The target is a DUF2179 domain-containing protein from Bacillota.

Target sequence: MLDKMHFQNINMTAMIFTKNKEIQKVIMKEMGRGVTYWKGAGAYTNTDTYILLTVINKYEEDQIRRIVEAQDPHAFVILSEGMRVSGNFERRL

Starting binder: MELSEEEKEELAEEAAEIVVDFYREQGIRFRKIVVEYGENGQIYIYMYPADPSGPYPSLDDLPEPERELARKLVELLQRYLAEQ

In silico complex, binder last:
């Protein structure tokens, strides 16, 4: 068993704010990861901002950054290590 | 998009505060937050919970609270874009 296998179990949640929803398709095609998206309505601009959410492992961070940087020079990305959904006290989905 | 370096820092700080406040109401605290910038001006915020244990959500089960978090962050981002 290699030490690298133990470190590769760390998951990250990536939340990508972008005007280019095509990033969703690139992530799905190149990384094989599911991507949830929705369109954010903003009070301050006439343009849509898309929010892409995907769960990756830690070593896929570089791949996410390469995709984002190639597709949207103004993207805003939040990466959270092990961010847990607190559905323990929420009964709804 | 032409945010200055100062504006990028302010945006990142406000975004981190929104995320921290959102999860603090759920008993989650962060031990470290790191901001990095891409070569084309992308903003990356890395957030590390104090206790990273526990199951991670699947995208098929993403709960309503995370969608509300995302809405708040979109409003913040669009406010900065409109100011300039």

Nothing here is measured: all structures and outcomes are computed predictions.

## Variant 1

The binder mutations are I28->L/N40->G/Y46->F. Loop residues I28 and N40 differ: only N40 steadily touches the target, at P73. Y46, in strand 2, packs against target M12, E61 and L79 and hydrogen-bonds to E61 and R65. The modelled interface deteriorates. F46 still packs but lacks the hydroxyl for those bonds, and G40 only grazes P73. Either loss may matter, and the starting design remains the incumbent.

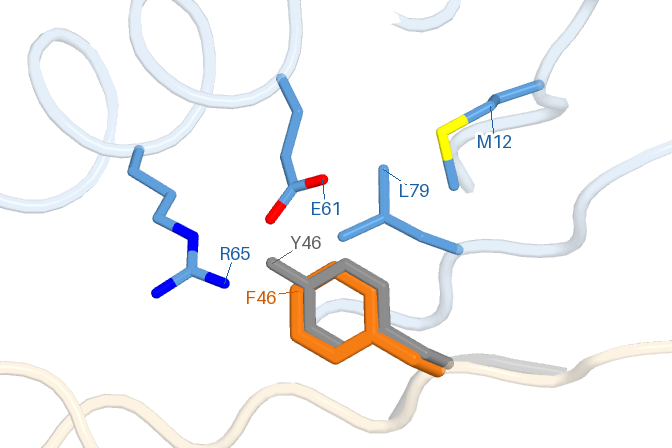
Y46->F beside target M12, E61, R65 and L79, with the old side chain gray, the new one orange and target residues blue. The close-ups each come from a single predicted structure, whose polar contacts are dashed; only those that persist from model to model count as bonds in the text.

## Variant 2

M47->K/Y48->H alters strand 2, where M47 rests on target I78 and S80 and forms backbone hydrogen bonds with L79 and E81, and Y48 touches E81. The pair is predicted to diminish binding sharply. No reliable complex emerges, perhaps because lysine brings a charge against the nonpolar I78.

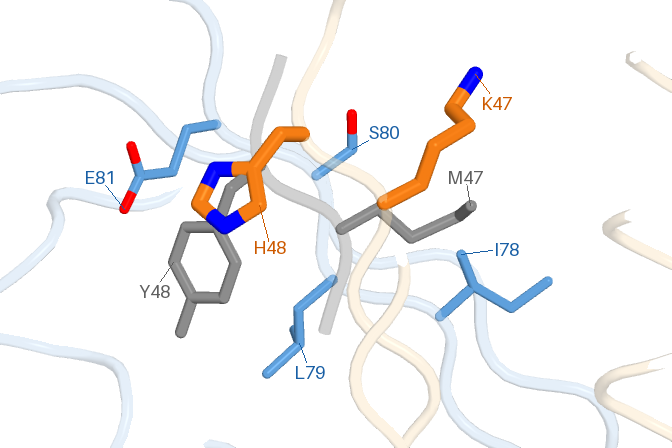
M47->K/Y48->H with target I78, L79, S80 and E81.

## Variant 3

In R31->K/L77->P, the strand 1 arginine forms a salt bridge with target E81, and the helix 2 leucine covers target F17 and F76. This variant is expected to be a weaker binder. The salt bridge disappears, P77 reaches only F76, and the binder shifts. Proline probably also strains the helix.

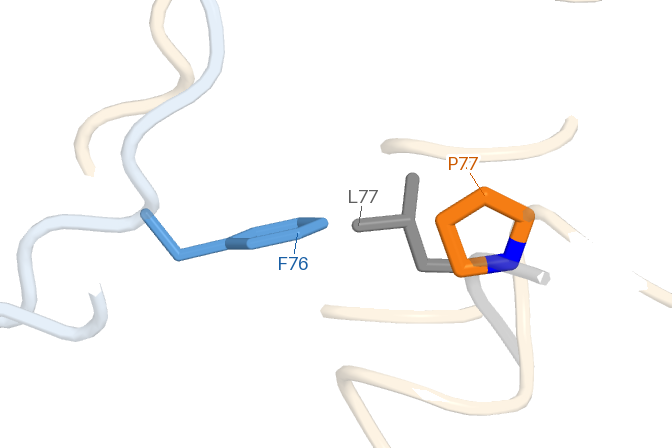
L77->P near target F76, with the old binder superimposed on the new pose.

## Variant 4

N40->E/M47->F replaces the residues lying against target P73 and against I78 and S80, respectively. The modelled interaction gets much stronger, and this variant becomes the incumbent. Both positions keep their partners, while binder Y44 gains target L79 and binder A70 gains F17. A rigid ring may fill the space beside I78 better than methionine, though the contacts do not clearly explain so large a gain.

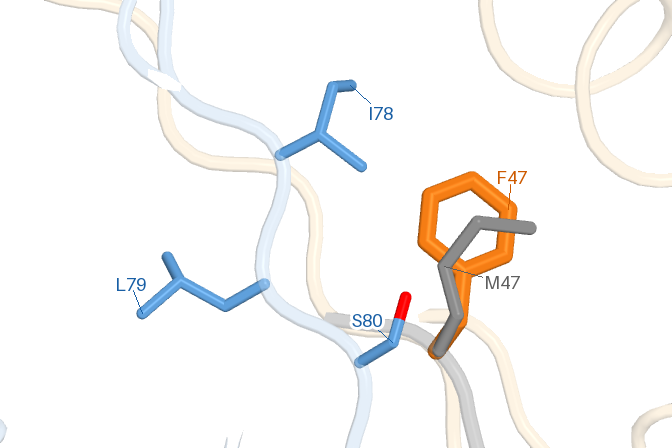
M47->F with target I78, L79 and S80.

## Variant 5

R67->K/A70->G falls in helix 2. Both original residues touch target W38, and A70 also meets F17 and I51. The change is predicted to be neutral, so the incumbent stands. K67 still lies on W38, whereas G70 merely brushes its neighbours, suggesting that the alanine methyl contributes little.

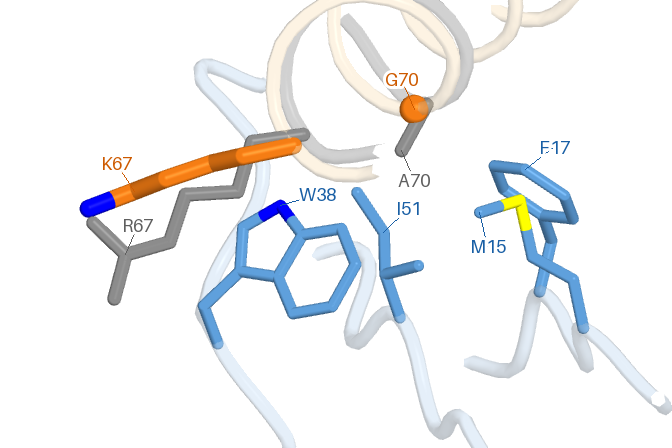
A70->G/R67->K with target M15, F17, W38 and I51.

## Variant 6

P55->T/Y56->D/P57->F rewrites a binder loop. Y56 packs on target G82 and R84, with a backbone hydrogen bond to R84; the prolines make little or no contact. The modelled interface is essentially unchanged, and the mutations are not kept. T55 and D56 skim the target while F57 reaches V55, so one contact may offset another.

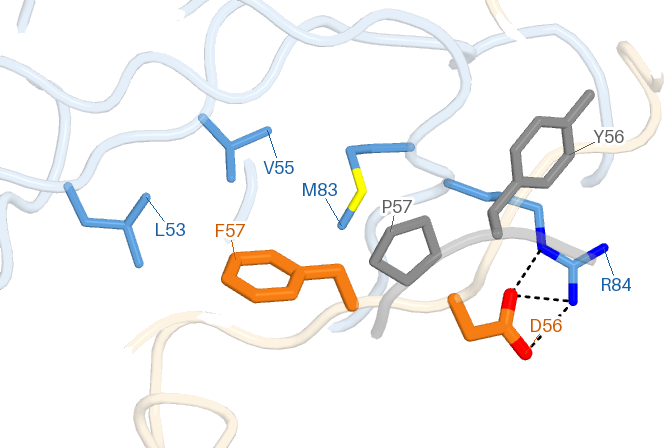
P57->F/Y56->D near target L53, V55, M83 and R84, with the old binder superimposed on the new pose.

## Variant 7

Next comes E40->D/I45->E/A82->L. E40 touches target P73, and A82 in helix 2 grazes target Y44. I45 packs on target F76 and I78 and pairs its backbone with V77 and L79. The combination is predicted to be strongly deleterious. The binder shifts, D40 and L82 make no steady contact, and E45 loses F76 and the V77 pairing, though it hydrogen-bonds to S80. A carboxylate probably suits this hydrophobic patch poorly.

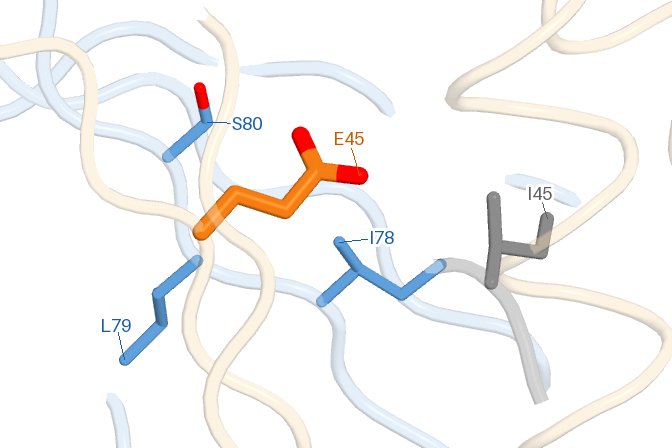
I45->E near target I78, L79 and S80, with the old binder superimposed on the new pose.

## Variant 8

Q42->E/Y46->D changes strand 2. Q42 contacts target E69, P73 and A75 and hydrogen-bonds to the D72 backbone; Y46 bonds to E61 and R65. The modelled interaction gets much weaker. D46 forms a salt bridge with target R65 but loses M12 and sits near E61, while E42 approaches E69. Repulsion between like charges plausibly outweighs the new bridge.

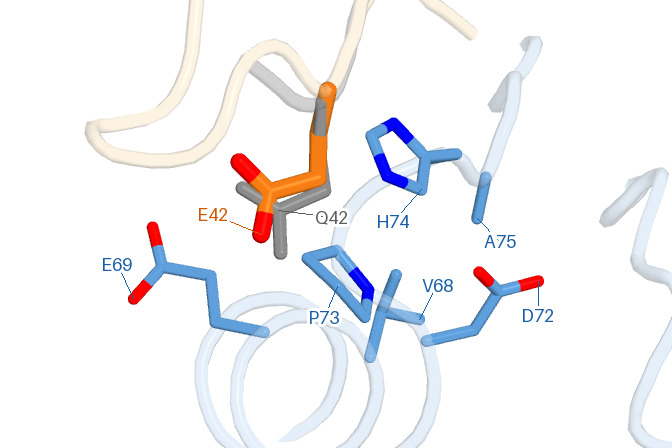
Q42->E with target V68, E69, D72, P73, H74 and A75.

## Variant 9

G41->T/Y46->D replaces the glycine that starts strand 2, in faint contact with target P73, and the tyrosine spanning target M12, E61, R65 and L79. A far weaker binder is expected. No dependable pose is found. Aspartate may again be unfavorable near E61, and threonine may restrict a backbone that needs glycine's flexibility.

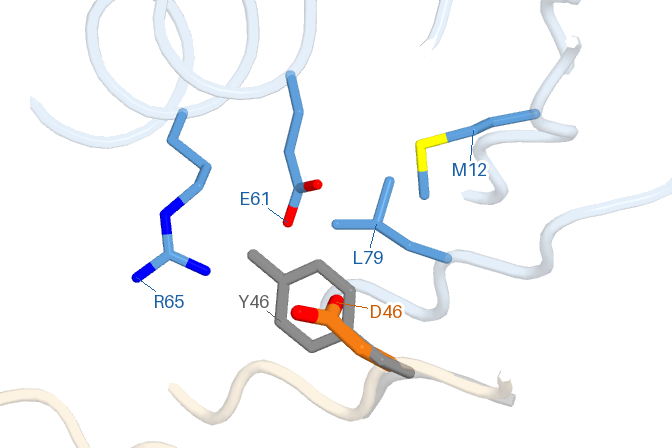
Y46->D with target M12, E61, R65 and L79.

## Variant 10

G41->P/Y46->F revisits the glycine by target P73 and the tyrosine bonded to target E61 and R65. It is predicted to diminish binding greatly, and its placement on the target is uncertain. Since F46 still docks in variant 1, suspicion falls on proline, which could distort the entry to the strand.

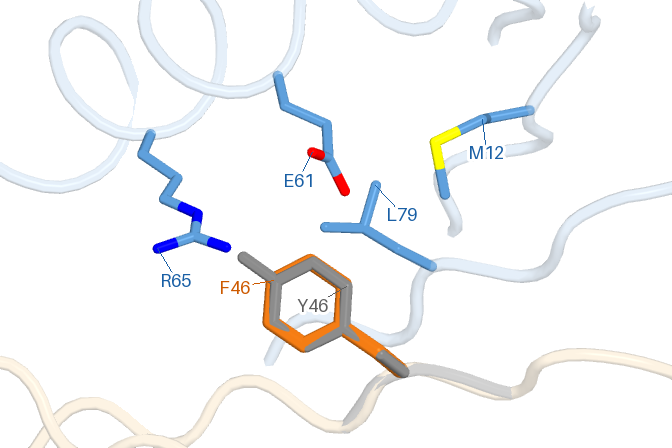
Y46->F with target M12, E61, R65 and L79.

## Variant 11

E40->N/Y46->W restores the original residue beside target P73 and enlarges the ring against target M12, E61 and L79. The modelled interface deteriorates markedly. N40 and W46 both pack, but the hydrogen bonds to E61 and R65 vanish. Bulk apparently cannot replace the hydroxyl, although losing E40 may contribute.

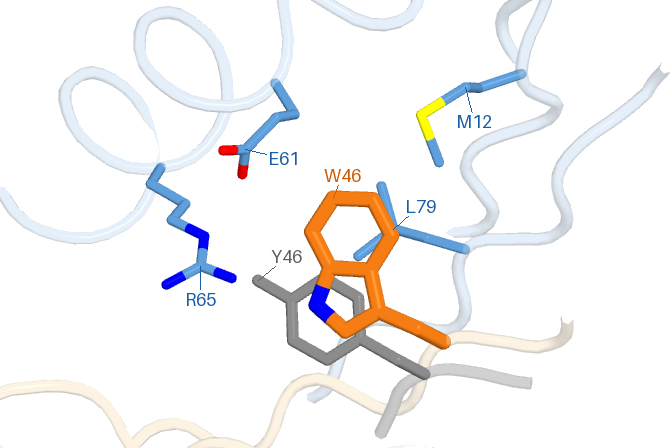
Y46->W with target M12, E61, R65 and L79.

## Variant 12

Q42->A/Y56->D/Q78->D spans three regions. Q42 lies against target E69, P73 and A75, and Y56 against target G82 and R84. Q78, in helix 2, touches target G42 and hydrogen-bonds to T45 and T49. The trio is predicted to boost binding and becomes the incumbent. A42 forms a backbone bond with target P73, and D56 hardly touches the target. D78 hydrogen-bonds to the backbone of target A43, Y44 and T45. A short carboxylate suits a loop's backbone amides, making this a plausible source of the gain.

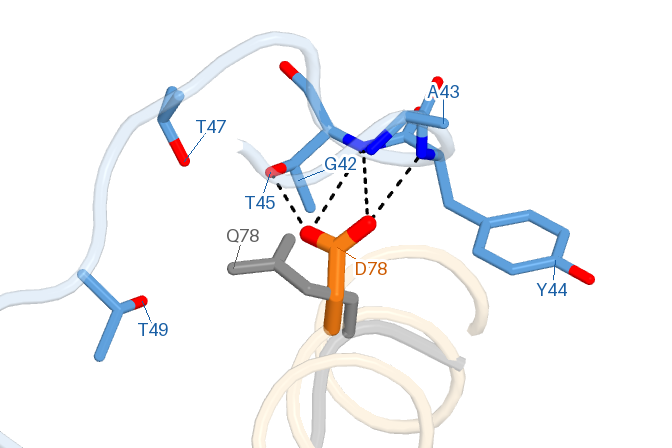
Q78->D with target G42, A43, Y44, T45, T47 and T49.

## Variant 13

In E39->Q/D56->N/L77->S, the two loop residues only graze target E69 and R84, respectively, while L77 packs on target F17 and F76. The modelled interaction gets weaker. Q39 stays peripheral and N56 reaches target G82, but S77 makes no steady contact. Uncovering the two aromatic rings is the likeliest cost.

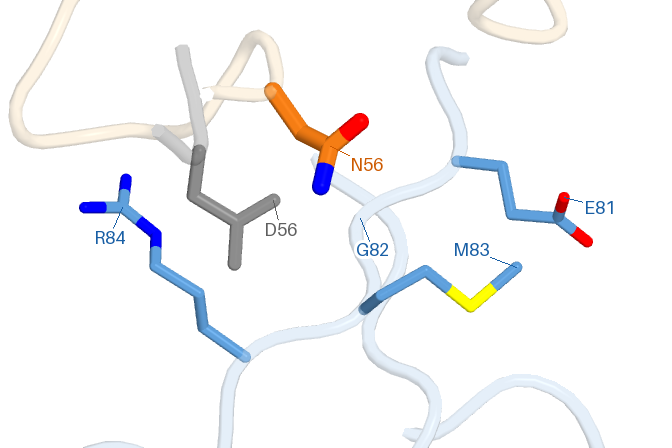
D56->N with target E81, G82, M83 and R84.

## Variant 14

I43->Y/E75->G changes a strand residue that packs on target F76 and pairs with A75 and V77, and a helix residue brushing target Y44. The result is predicted to be deleterious. Y43 keeps the same partners and G75 has none, so the contacts explain little. Glycine may destabilize helix 2, or tyrosine may fit less well.

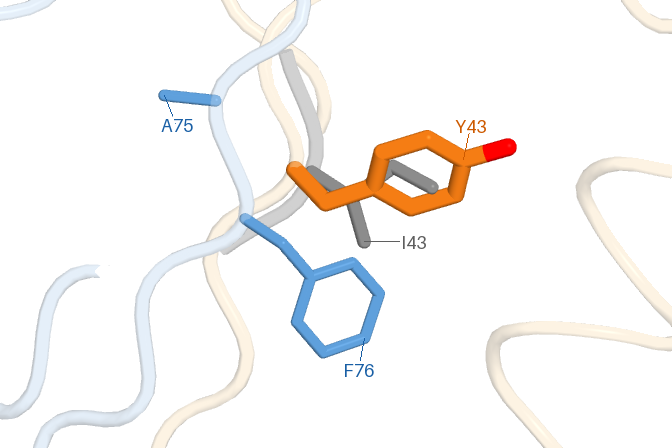
I43->Y with target A75 and F76.

## Variant 15

L62->F/L73->I replaces a loop leucine just reaching target L53 and a helix 2 leucine on target F17. The modelled interface improves, giving a new incumbent. F62 spreads across target T36, Y37, W38, I51 and L53, while I73 adds F76 and I78. Both probably help by covering more of the target's nonpolar sheet surface.

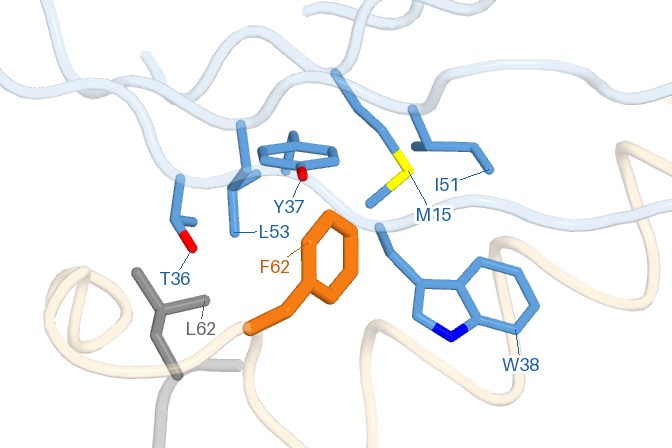
L62->F near target M15, T36, Y37, W38, I51 and L53, with the old binder superimposed on the new pose.

## Variant 16

F47->M/D56->Y restores two starting residues. F47 packs on target I78 and S80, and D56 now hydrogen-bonds to target N11 and touches V55. This variant is expected to be a weaker binder, and the incumbent stays. M47 keeps its backbone pairing but loses I78, and Y56 contacts G82 instead of N11 and V55. With variant 4, this supports phenylalanine at 47, though neither comparison isolates it.

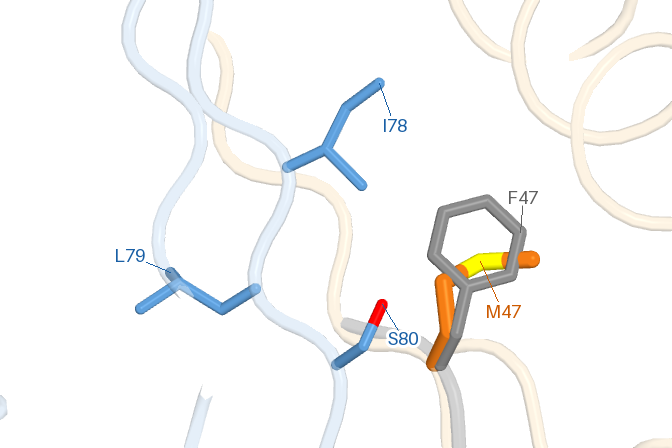
F47->M with target I78, L79 and S80.

## The resulting design

The best design is variant 15, which carries N40->E/Q42->A/M47->F/Y56->D/L62->F/L73->I/Q78->D. It is expected to be a much stronger binder than the starting design, and its interface is modelled with confidence.

Final binder: MELSEEEKEELAEEAAEIVVDFYREQGIRFRKIVVEYGEEGAIYIYFYPADPSGPDPSLDDFPEPERELARKIVELLDRYLAEQ

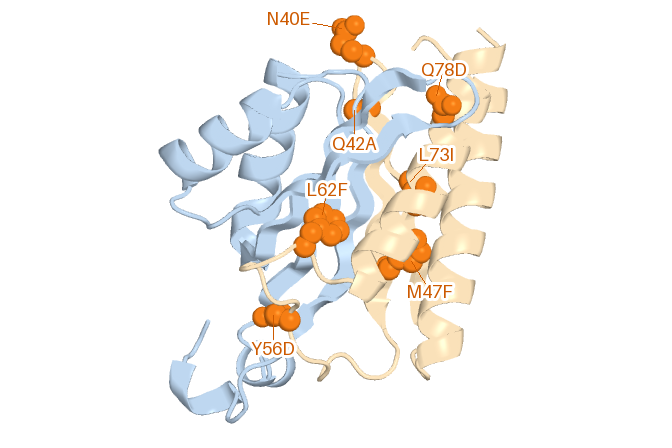
The final complex, with the target pale blue, the binder pale orange and side chains that differ from the start as orange spheres.

The predictions favor a binder strand that pairs with the target backbone from P73 to E81. On one face, binder I43, I45 and F47 cover target F76 and I78. On the other, binder Y46 offers both a ring and a hydroxyl to target M12, E61 and R65. Nearby, binder R31 supplies a salt bridge to target E81, and E40 rests on P73.

They also favor hydrophobic coverage of the target sheet, with binder F62 near W38 and L53 and binder I73 and L77 on F17 and F76, plus an aspartate at 78 facing the target's A43 to T45 backbone. Binder positions 55 to 57, 67 and 70 appear more tolerant.

Because mutations always come in groups, the cautions are inferences. The predictions disfavor charge at binder positions 45 and 47, acidic side chains at 42 and 46 facing target E69 and E61, and the replacement of binder G41, Y46 or L77.